The target is an acyl carrier protein from Microbacteriaceae, or possibly one domain of it. The site is a largely helical surface with adjoining loops, where acidic and hydrophobic side chains lie close together. The binder is a 121-residue nanobody (VHH). All structures and binding outcomes here come from computation rather than measurement.

Target sequence: MADRAQFLSFLEEILEAPGGSVAFESDLEELGWDSLSDLGFIAGVDERFGKTVDPERLAESETPNDLYTLVFG

Starting nanobody: QVQLQESGGGLVQAGGSLRLSCAASGRTARIHAMGWFRQAPGKEREFVAAISIIGGSTNYADSVKGRFTISRDNAKNTVYLQMNSLKPEDTAVYYCAATLAVTIDLVYKYWGQGTQVTVSS

Backbone model:
């Protein structure tokens, strides 16, 4: 199971954002999360954690905390 | 959070052509697919065509393959349905739809108000 800091770093890689710029309570829209980010998240979760992301649950996510819960529940 | 507006419907003779447009506005950054559905009087709404926003993959109902083409404006959140060789059976209200789910075969959550297409014989 990924530690929470490693998860945030993964999201920063997807967003190409500075280290420390993403918090679990951040608004994905304000961070610039878009449809390419969704694709990168799905691919990255499969590659790094061996998990399959449910597309409908991903579509409902609004925060990094939602994304974490989606993967690690 | 996503608004869809159709345009381009109207009356056309059988064998003719029409081009429908659908503009998306609002929180459009996470739209993964847009598509067209239609509903004729007394019938259930049916799928017509869809396009993935990233990658541009398309899917069509068998009844329209070879006659209808879905496409997307690269610069805008707008999709088009080019309808050629129209038949009276194509008469329906055409609805634009969008999904934020990553696949084009999922249930669409956002819908336009519809535009009437009438094909006379």
């Amino acid at each position: 199971m990924a530690d929470r800091a490693q998860f945030l770093s993964f999201l920063e890689e997807i967003l190409e954002a500075p280290g420390g710029s993403v918090a679990f309570e951040s608004d994905l829209e304000e961070l610039g999360w878009d449809s390419l980010s969704d694709l990168g998240f799905i691919a990255g979760v499969d590659e790094r954690f061996g998990k399959t992301v449910d597309p409908e649950r991903l579509a409902e996510s609004e925060t990094p905390n939602d994304l974490y819960t989606l993967v690690f529940g | 959070q996503v608004q869809l507006q159709e345009s381009g419907g109207g009356l056309v003779q059988a064998g003719g052509s029409l081009r429908l447009s659908c503009a998306a506005s609002g929180r459009t950054a996470r739209i993964h697919a847009m598509g067209w559905f239609r509903q004729a009087p007394g019938k259930e709404r049916e799928f017509v065509a869809a396009i993935s926003i990233i990658g541009g993959s398309t899917n069509y109902a068998d009844s329209v393959k070879g006659r209808f083409t879905i496409s997307r404006d690269n610069a805008k959140n707008t999709v088009y349905l080019q309808m050629n060789s129209l038949k009276p059976e194509d008469t329906a209200v055409y609805y634009c739809a969008a999904t934020l789910a990553v696949t084009i075969d999922l249930v669409y959550k956002y819908w336009g108000q519809g535009t009437q297409v009438t094909v006379s014989s």

Residues are numbered sequentially along each chain, not by an antibody scheme. Every change is to the binder. Each variant is built on and compared with the incumbent, the best design so far, which at first is the starting nanobody.

## Variant 1

Problem: State how R30P/L100R alters the predicted interaction with the target.

Solution: It is greatly diminished. In the incumbent, binder Arg30 in CDR1 lies against target Trp33 and Asp34, forms a salt bridge with Asp38, and hydrogen-bonds to Ser61 and the backbones of Leu58 and Ser61. Binder Leu100 in CDR3 only grazes target Ala59. The variant cannot be placed reliably on the target. Proline lacks arginine's charge and hydrogen-bond donors, a plausible cause, though the two changes are not separated.

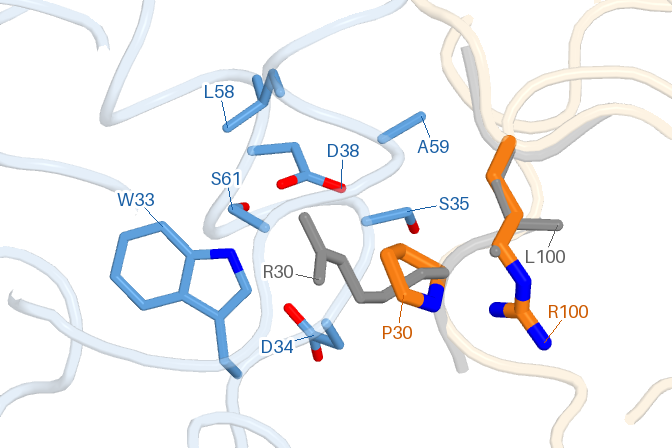
R30P/L100R overlaid on the incumbent's pose, with old side chains gray, new ones orange, and target residues, including Trp33, Asp38 and Ala59, blue. Each close-up shows one of several predicted models, with close polar atoms joined by dashes; the text counts only contacts that most of the models share.

## Variant 2

Problem: Is predicted binding worse or better with R27E?

Solution: Much worse. Binder Arg27 in CDR1 rests against target Glu29 and forms a salt bridge with it. With glutamate there, no dependable binding geometry emerges. Reversing the charge probably turns attraction into repulsion.

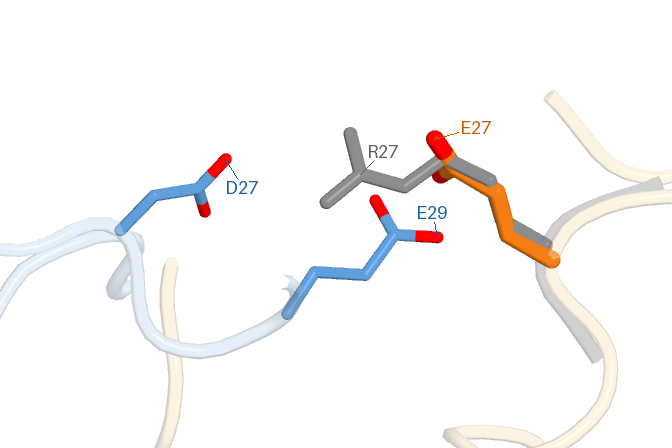
R27E overlaid on the incumbent's pose, near target Asp27 and Glu29.

## Variant 3

Problem: Is R27N/I54W expected to let the binder engage the target more strongly?

Solution: No, far less strongly. The short, neutral binder Asn27 loses the salt bridge and hardly reaches target Glu29. In CDR2, Trp54 covers target Ser35, Leu36 and Leu39 as Ile54 does, and adds a hydrogen bond to Ser35. Binder Arg30 also gains packing against target Asp38. The lost charge pair may outweigh these gains, but the tryptophan's own effect is unknown.

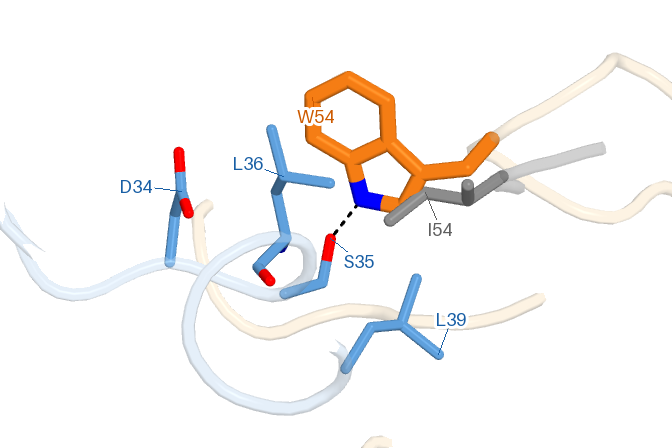
I54W beside target Ser35, Leu36 and Leu39.

## Variant 4

Problem: Choose one label for the predicted effect of R27H: beneficial, detrimental or neutral.

Solution: Detrimental. Binder His27 still lies against target Glu29, but the salt bridge is gone. Histidine is mostly uncharged at neutral pH, which suggests that contact alone cannot replace arginine's positive charge.

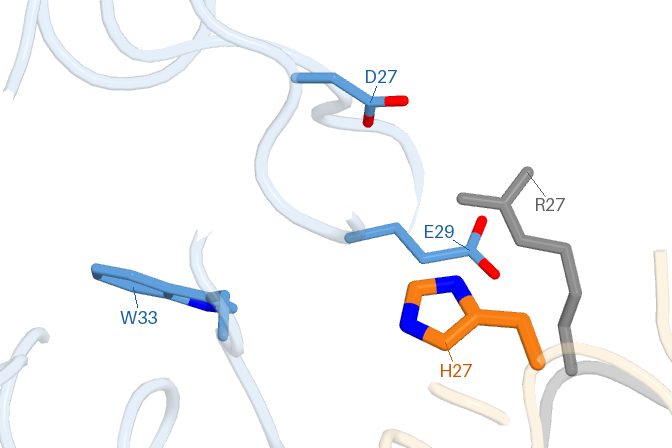
R27H with target Asp27, Glu29 and Trp33.

## Variant 5

Problem: Would A101I strengthen the binder's modelled grip on the target?

Solution: Yes, it strengthens it. Binder Ala101 in CDR3 only skims target Pro55, Glu56 and Ala59, whereas Ile101 settles against Pro55 and Glu56. The larger, branched side chain probably fills space beside the proline ring and the glutamate's hydrocarbon stem. A101I is carried forward in the new incumbent.

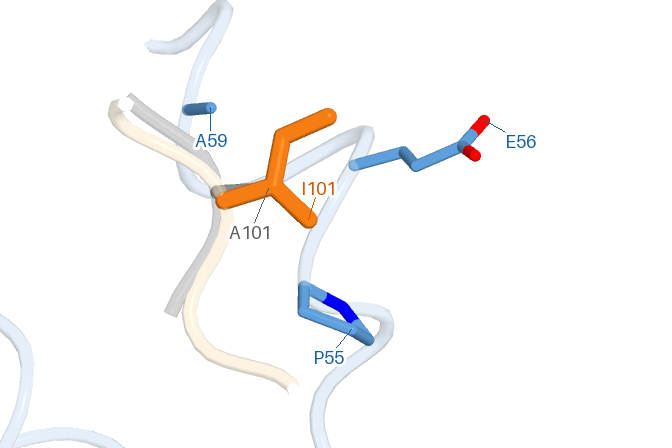
A101I beside target Pro55, Glu56 and Ala59.

## Variant 6

Problem: I101R/T103V: keep or toss, going by predicted binding?

Solution: Toss; it worsens sharply. Binder Arg101 trades isoleucine's packing on target Pro55 and Glu56 for a salt bridge with Glu56. Nearby in CDR3, Thr103 rests on target Pro55, but Val103 makes no lasting contact. Binder His32 gains contact with target Ser35 and Asp38, including a hydrogen bond to Asp38. The new polar contacts apparently fail to repay the loss around Pro55, although neither change can be blamed alone.

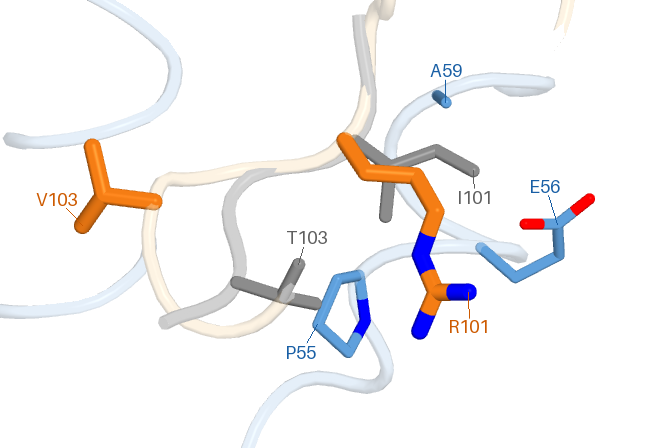
I101R/T103V near target Pro55, Glu56 and Ala59.

## Variant 7

Problem: How does I101Y alter the computed interaction?

Solution: It is diminished. Binder Tyr101 lies against target Glu56 and Ala59 instead of Pro55 and Glu56, and binder Thr103 also loses Pro55. Binder His32 again picks up target Ser35 and Asp38. The long, flat ring seems to fit beside the proline less well than isoleucine, so extra bulk is not enough.

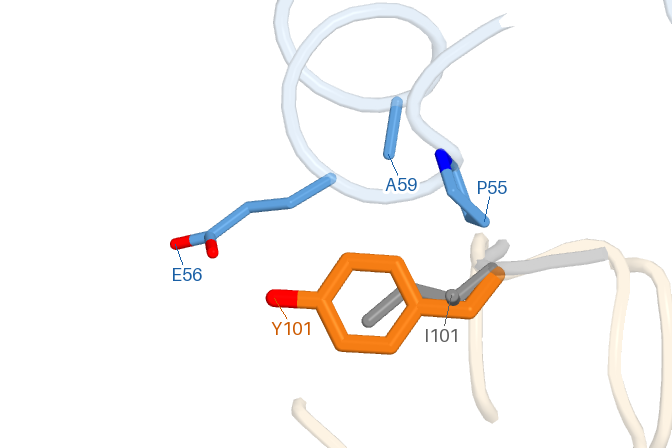
I101Y with target Pro55, Glu56 and Ala59.

## Variant 8

Problem: Is modelled binding worse or better with A29G/V102K?

Solution: Far worse. In the incumbent, binder Ala29 in CDR1 touches target Asp34 and shares a backbone-to-backbone hydrogen bond with Ser35, while binder Val102 in CDR3 sits against target Ile42. The variant has no trustworthy placement. Glycine may loosen the loop, and lysine brings a charge to a hydrophobic contact; either or both could be responsible.

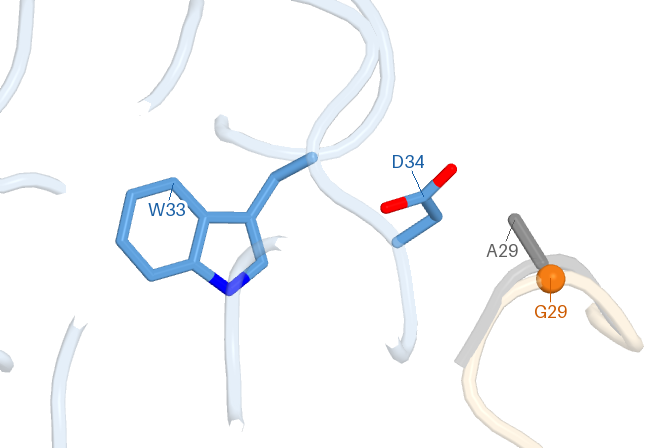
A29G near target Trp33 and Asp34.

## Variant 9

Problem: Will R30H/L100I give stronger predicted engagement of the target?

Solution: No, much weaker. Binder His30 hydrogen-bonds to target Asp38 and the backbones of Leu58 and Ser61, and lies against Asp38, Leu58 and Ala59. However, it lacks arginine's salt bridge and its packing on Trp33 and Asp34. Binder Ile100 makes fuller contact than leucine, meeting target Pro55, Glu56 and Ala59.

Neighboring contacts shift too. Binder Arg27 reaches target Glu62, and binder Thr28 and Ala29 meet target Glu29. Meanwhile binder Ala29, Ile101 and Thr103 lose target Asp34, Glu56 and Pro55, respectively. The pair appears to reseat both loops less favorably, with each change's share unknown.

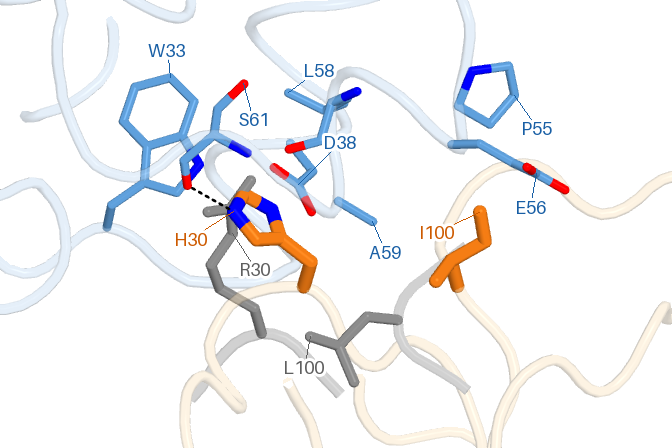
R30H/L100I among target residues including Trp33, Asp38, Pro55 and Ala59.

## Variant 10

Problem: Is I101S predicted to be beneficial, detrimental or neutral?

Solution: Detrimental. The small, polar binder Ser101 only brushes target Pro55, Glu56 and Ala59. Binder Arg27 gains a salt bridge with target Asp27, and binder His32 regains target Ser35 and Asp38, but these apparently do not make up for isoleucine's lost packing.

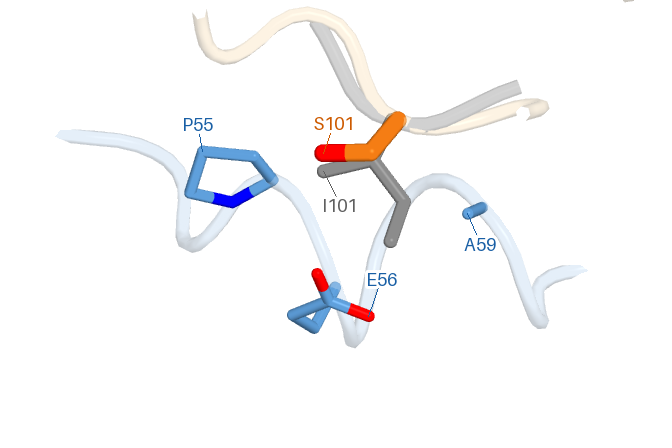
I101S near target Pro55, Glu56 and Ala59.

## Variant 11

Problem: Would Y108F be expected to strengthen the binder's grip?

Solution: Yes, predicted binding strengthens. The change removes a hydroxyl group from binder position 108 in CDR3. Neither tyrosine nor phenylalanine holds a persistent contact with the target, so the contacts do not explain the gain. The new incumbent carries A101I/Y108F.

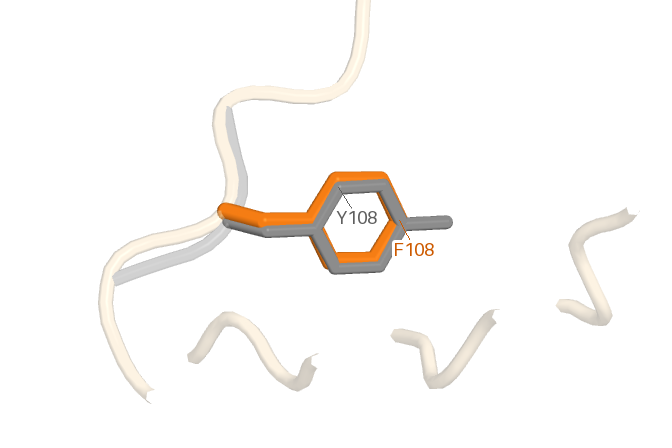
Y108F, with no target residue close enough to be drawn.

## Variant 12

Problem: R27H on the present incumbent: keep or toss, by computed binding?

Solution: Toss; it falls steeply. Binder His27 loses arginine's salt bridge and this time scarcely touches target Glu29. The penalty is larger than in variant 4, and the CDR3 changes adopted since then evidently do not remove the preference for arginine.

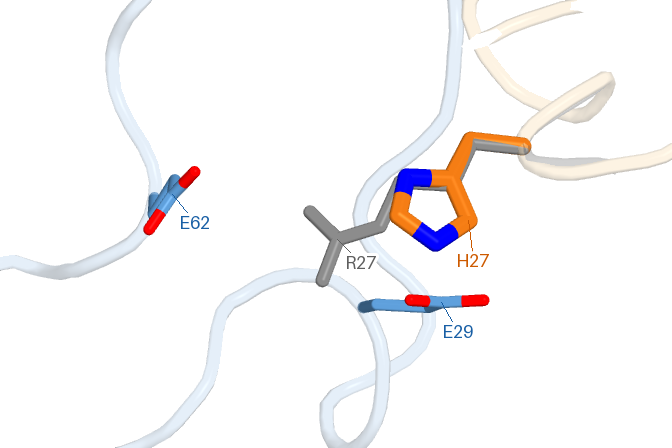
R27H near target Glu29 and Glu62.

## Variant 13

Problem: State how I101N alters the modelled interaction.

Solution: It is greatly diminished. Binder Asn101 stays against target Pro55 but loses Glu56, while binder Val102 gains contact with target Leu39. Asparagine is close to isoleucine in size, so its polar amide is probably a poor match for this patch. Touching Pro55 is not sufficient.

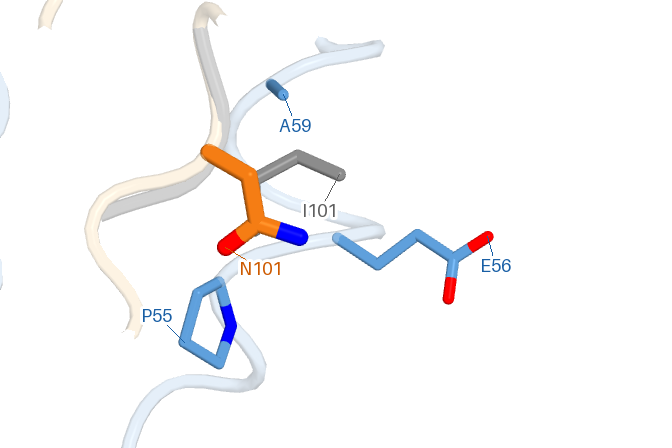
I101N beside target Pro55, Glu56 and Ala59.

## Variant 14

Problem: Is binding predicted to be worse or better with S52L/L100Y?

Solution: Better. Binder position 52 in CDR2 makes no sustained target contact as either serine or leucine, and binder Tyr100 only grazes target Ala59, just as Leu100 does. The contacts offer no explanation, and neither change can be credited separately. Both join A101I/Y108F in the new incumbent.

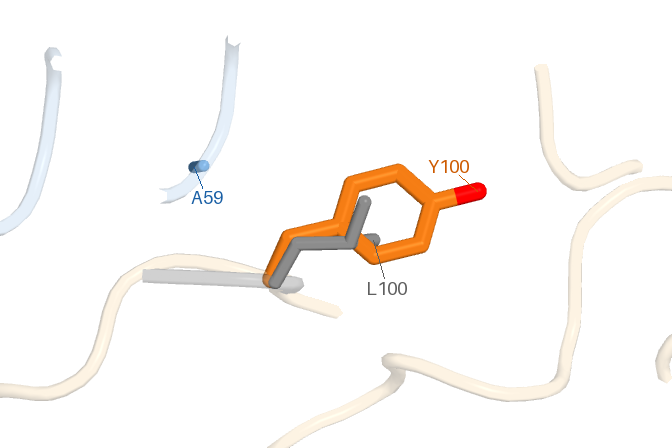
L100Y near target Ala59.

## Variant 15

Problem: Will R30I let the binder engage the target more strongly in the prediction?

Solution: No, far less strongly, and the variant finds no reliable position on the target. Isoleucine cannot reproduce binder Arg30's salt bridge with target Asp38 or its hydrogen bonds to Leu58 and Ser61. This change stands alone, so it supports the suspicion that losing Arg30 also hurts variants 1 and 9.

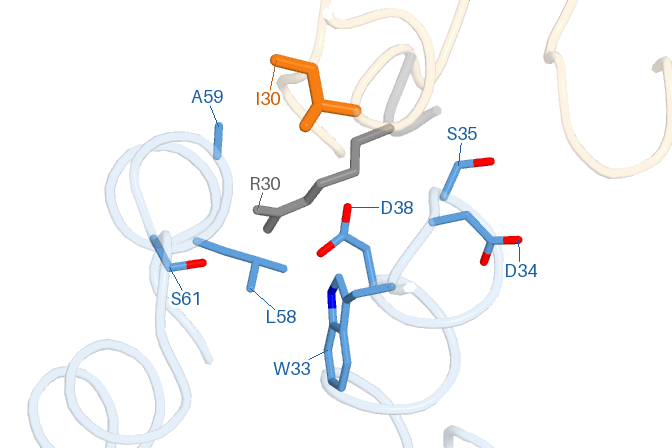
R30I overlaid on the incumbent's pose, near target Trp33, Asp38, Leu58 and Ser61.

## Variant 16

Problem: Label the computed effect of I101G: beneficial, detrimental or neutral.

Solution: Strongly detrimental. With no side chain, binder Gly101 makes only glancing contact with target Pro55 and Ala59. Binder Val102 gains target Leu39, and binder Lys109 forms a salt bridge with target Glu56. The lost packing, perhaps along with a more flexible loop, seems to matter more.

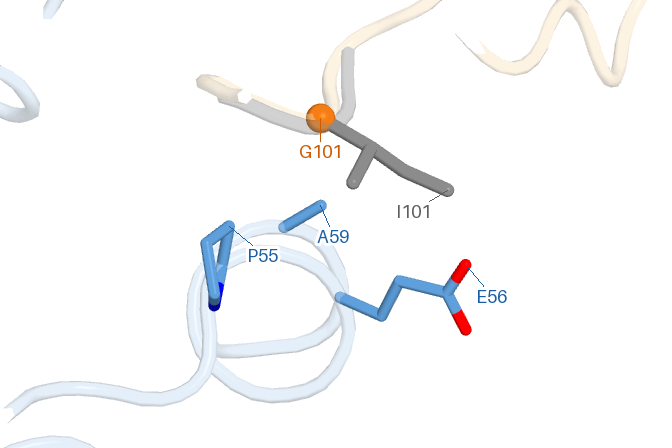
I101G near target Pro55, Glu56 and Ala59.

## The resulting design

The best design is variant 14, which carries S52L/L100Y/A101I/Y108F. Its predicted binding is far better than that of the starting nanobody, and its interface is modelled with confidence.

Final nanobody: QVQLQESGGGLVQAGGSLRLSCAASGRTARIHAMGWFRQAPGKEREFVAAILIIGGSTNYADSVKGRFTISRDNAKNTVYLQMNSLKPEDTAVYYCAATYIVTIDLVFKYWGQGTQVTVSS

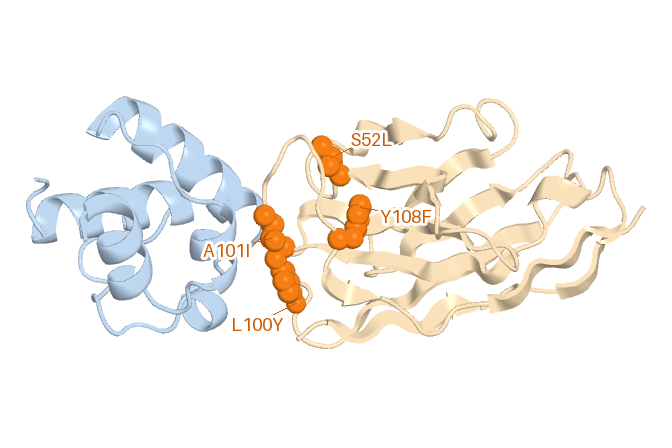
The final complex, with the target pale blue, the binder pale orange, and side chains that differ from the start shown as orange spheres.

## What this target wants

The predictions favor long, positively charged side chains in CDR1: binder Arg27 paired with target Glu29, and binder Arg30 paired with target Asp38 while hydrogen-bonding to Leu58 and Ser61. Every variant that replaces either arginine fares worse.

In CDR3, they favor a branched, nonpolar side chain at binder position 101, against target Pro55 and Glu56. Isoleucine outperforms alanine, glycine, serine, asparagine and tyrosine there.

The remaining interface has binder Ala29 against target Asp34 and Ser35, Ile54 against Ser35, Leu36 and Leu39, Val102 against Ile42, and Thr103 against Pro55. These small or branched residues are sensible to retain, though each is changed only in a pair. The predictions also favor Phe108 and the Leu52/Tyr100 combination, for reasons the contacts do not reveal.

Avoid neutral or acidic replacements for the two arginines, and tiny, polar or bulky aromatic residues at binder position 101. Be wary of judging a change by its new salt bridges or hydrogen bonds, since several variants gain them and are still predicted to bind less well.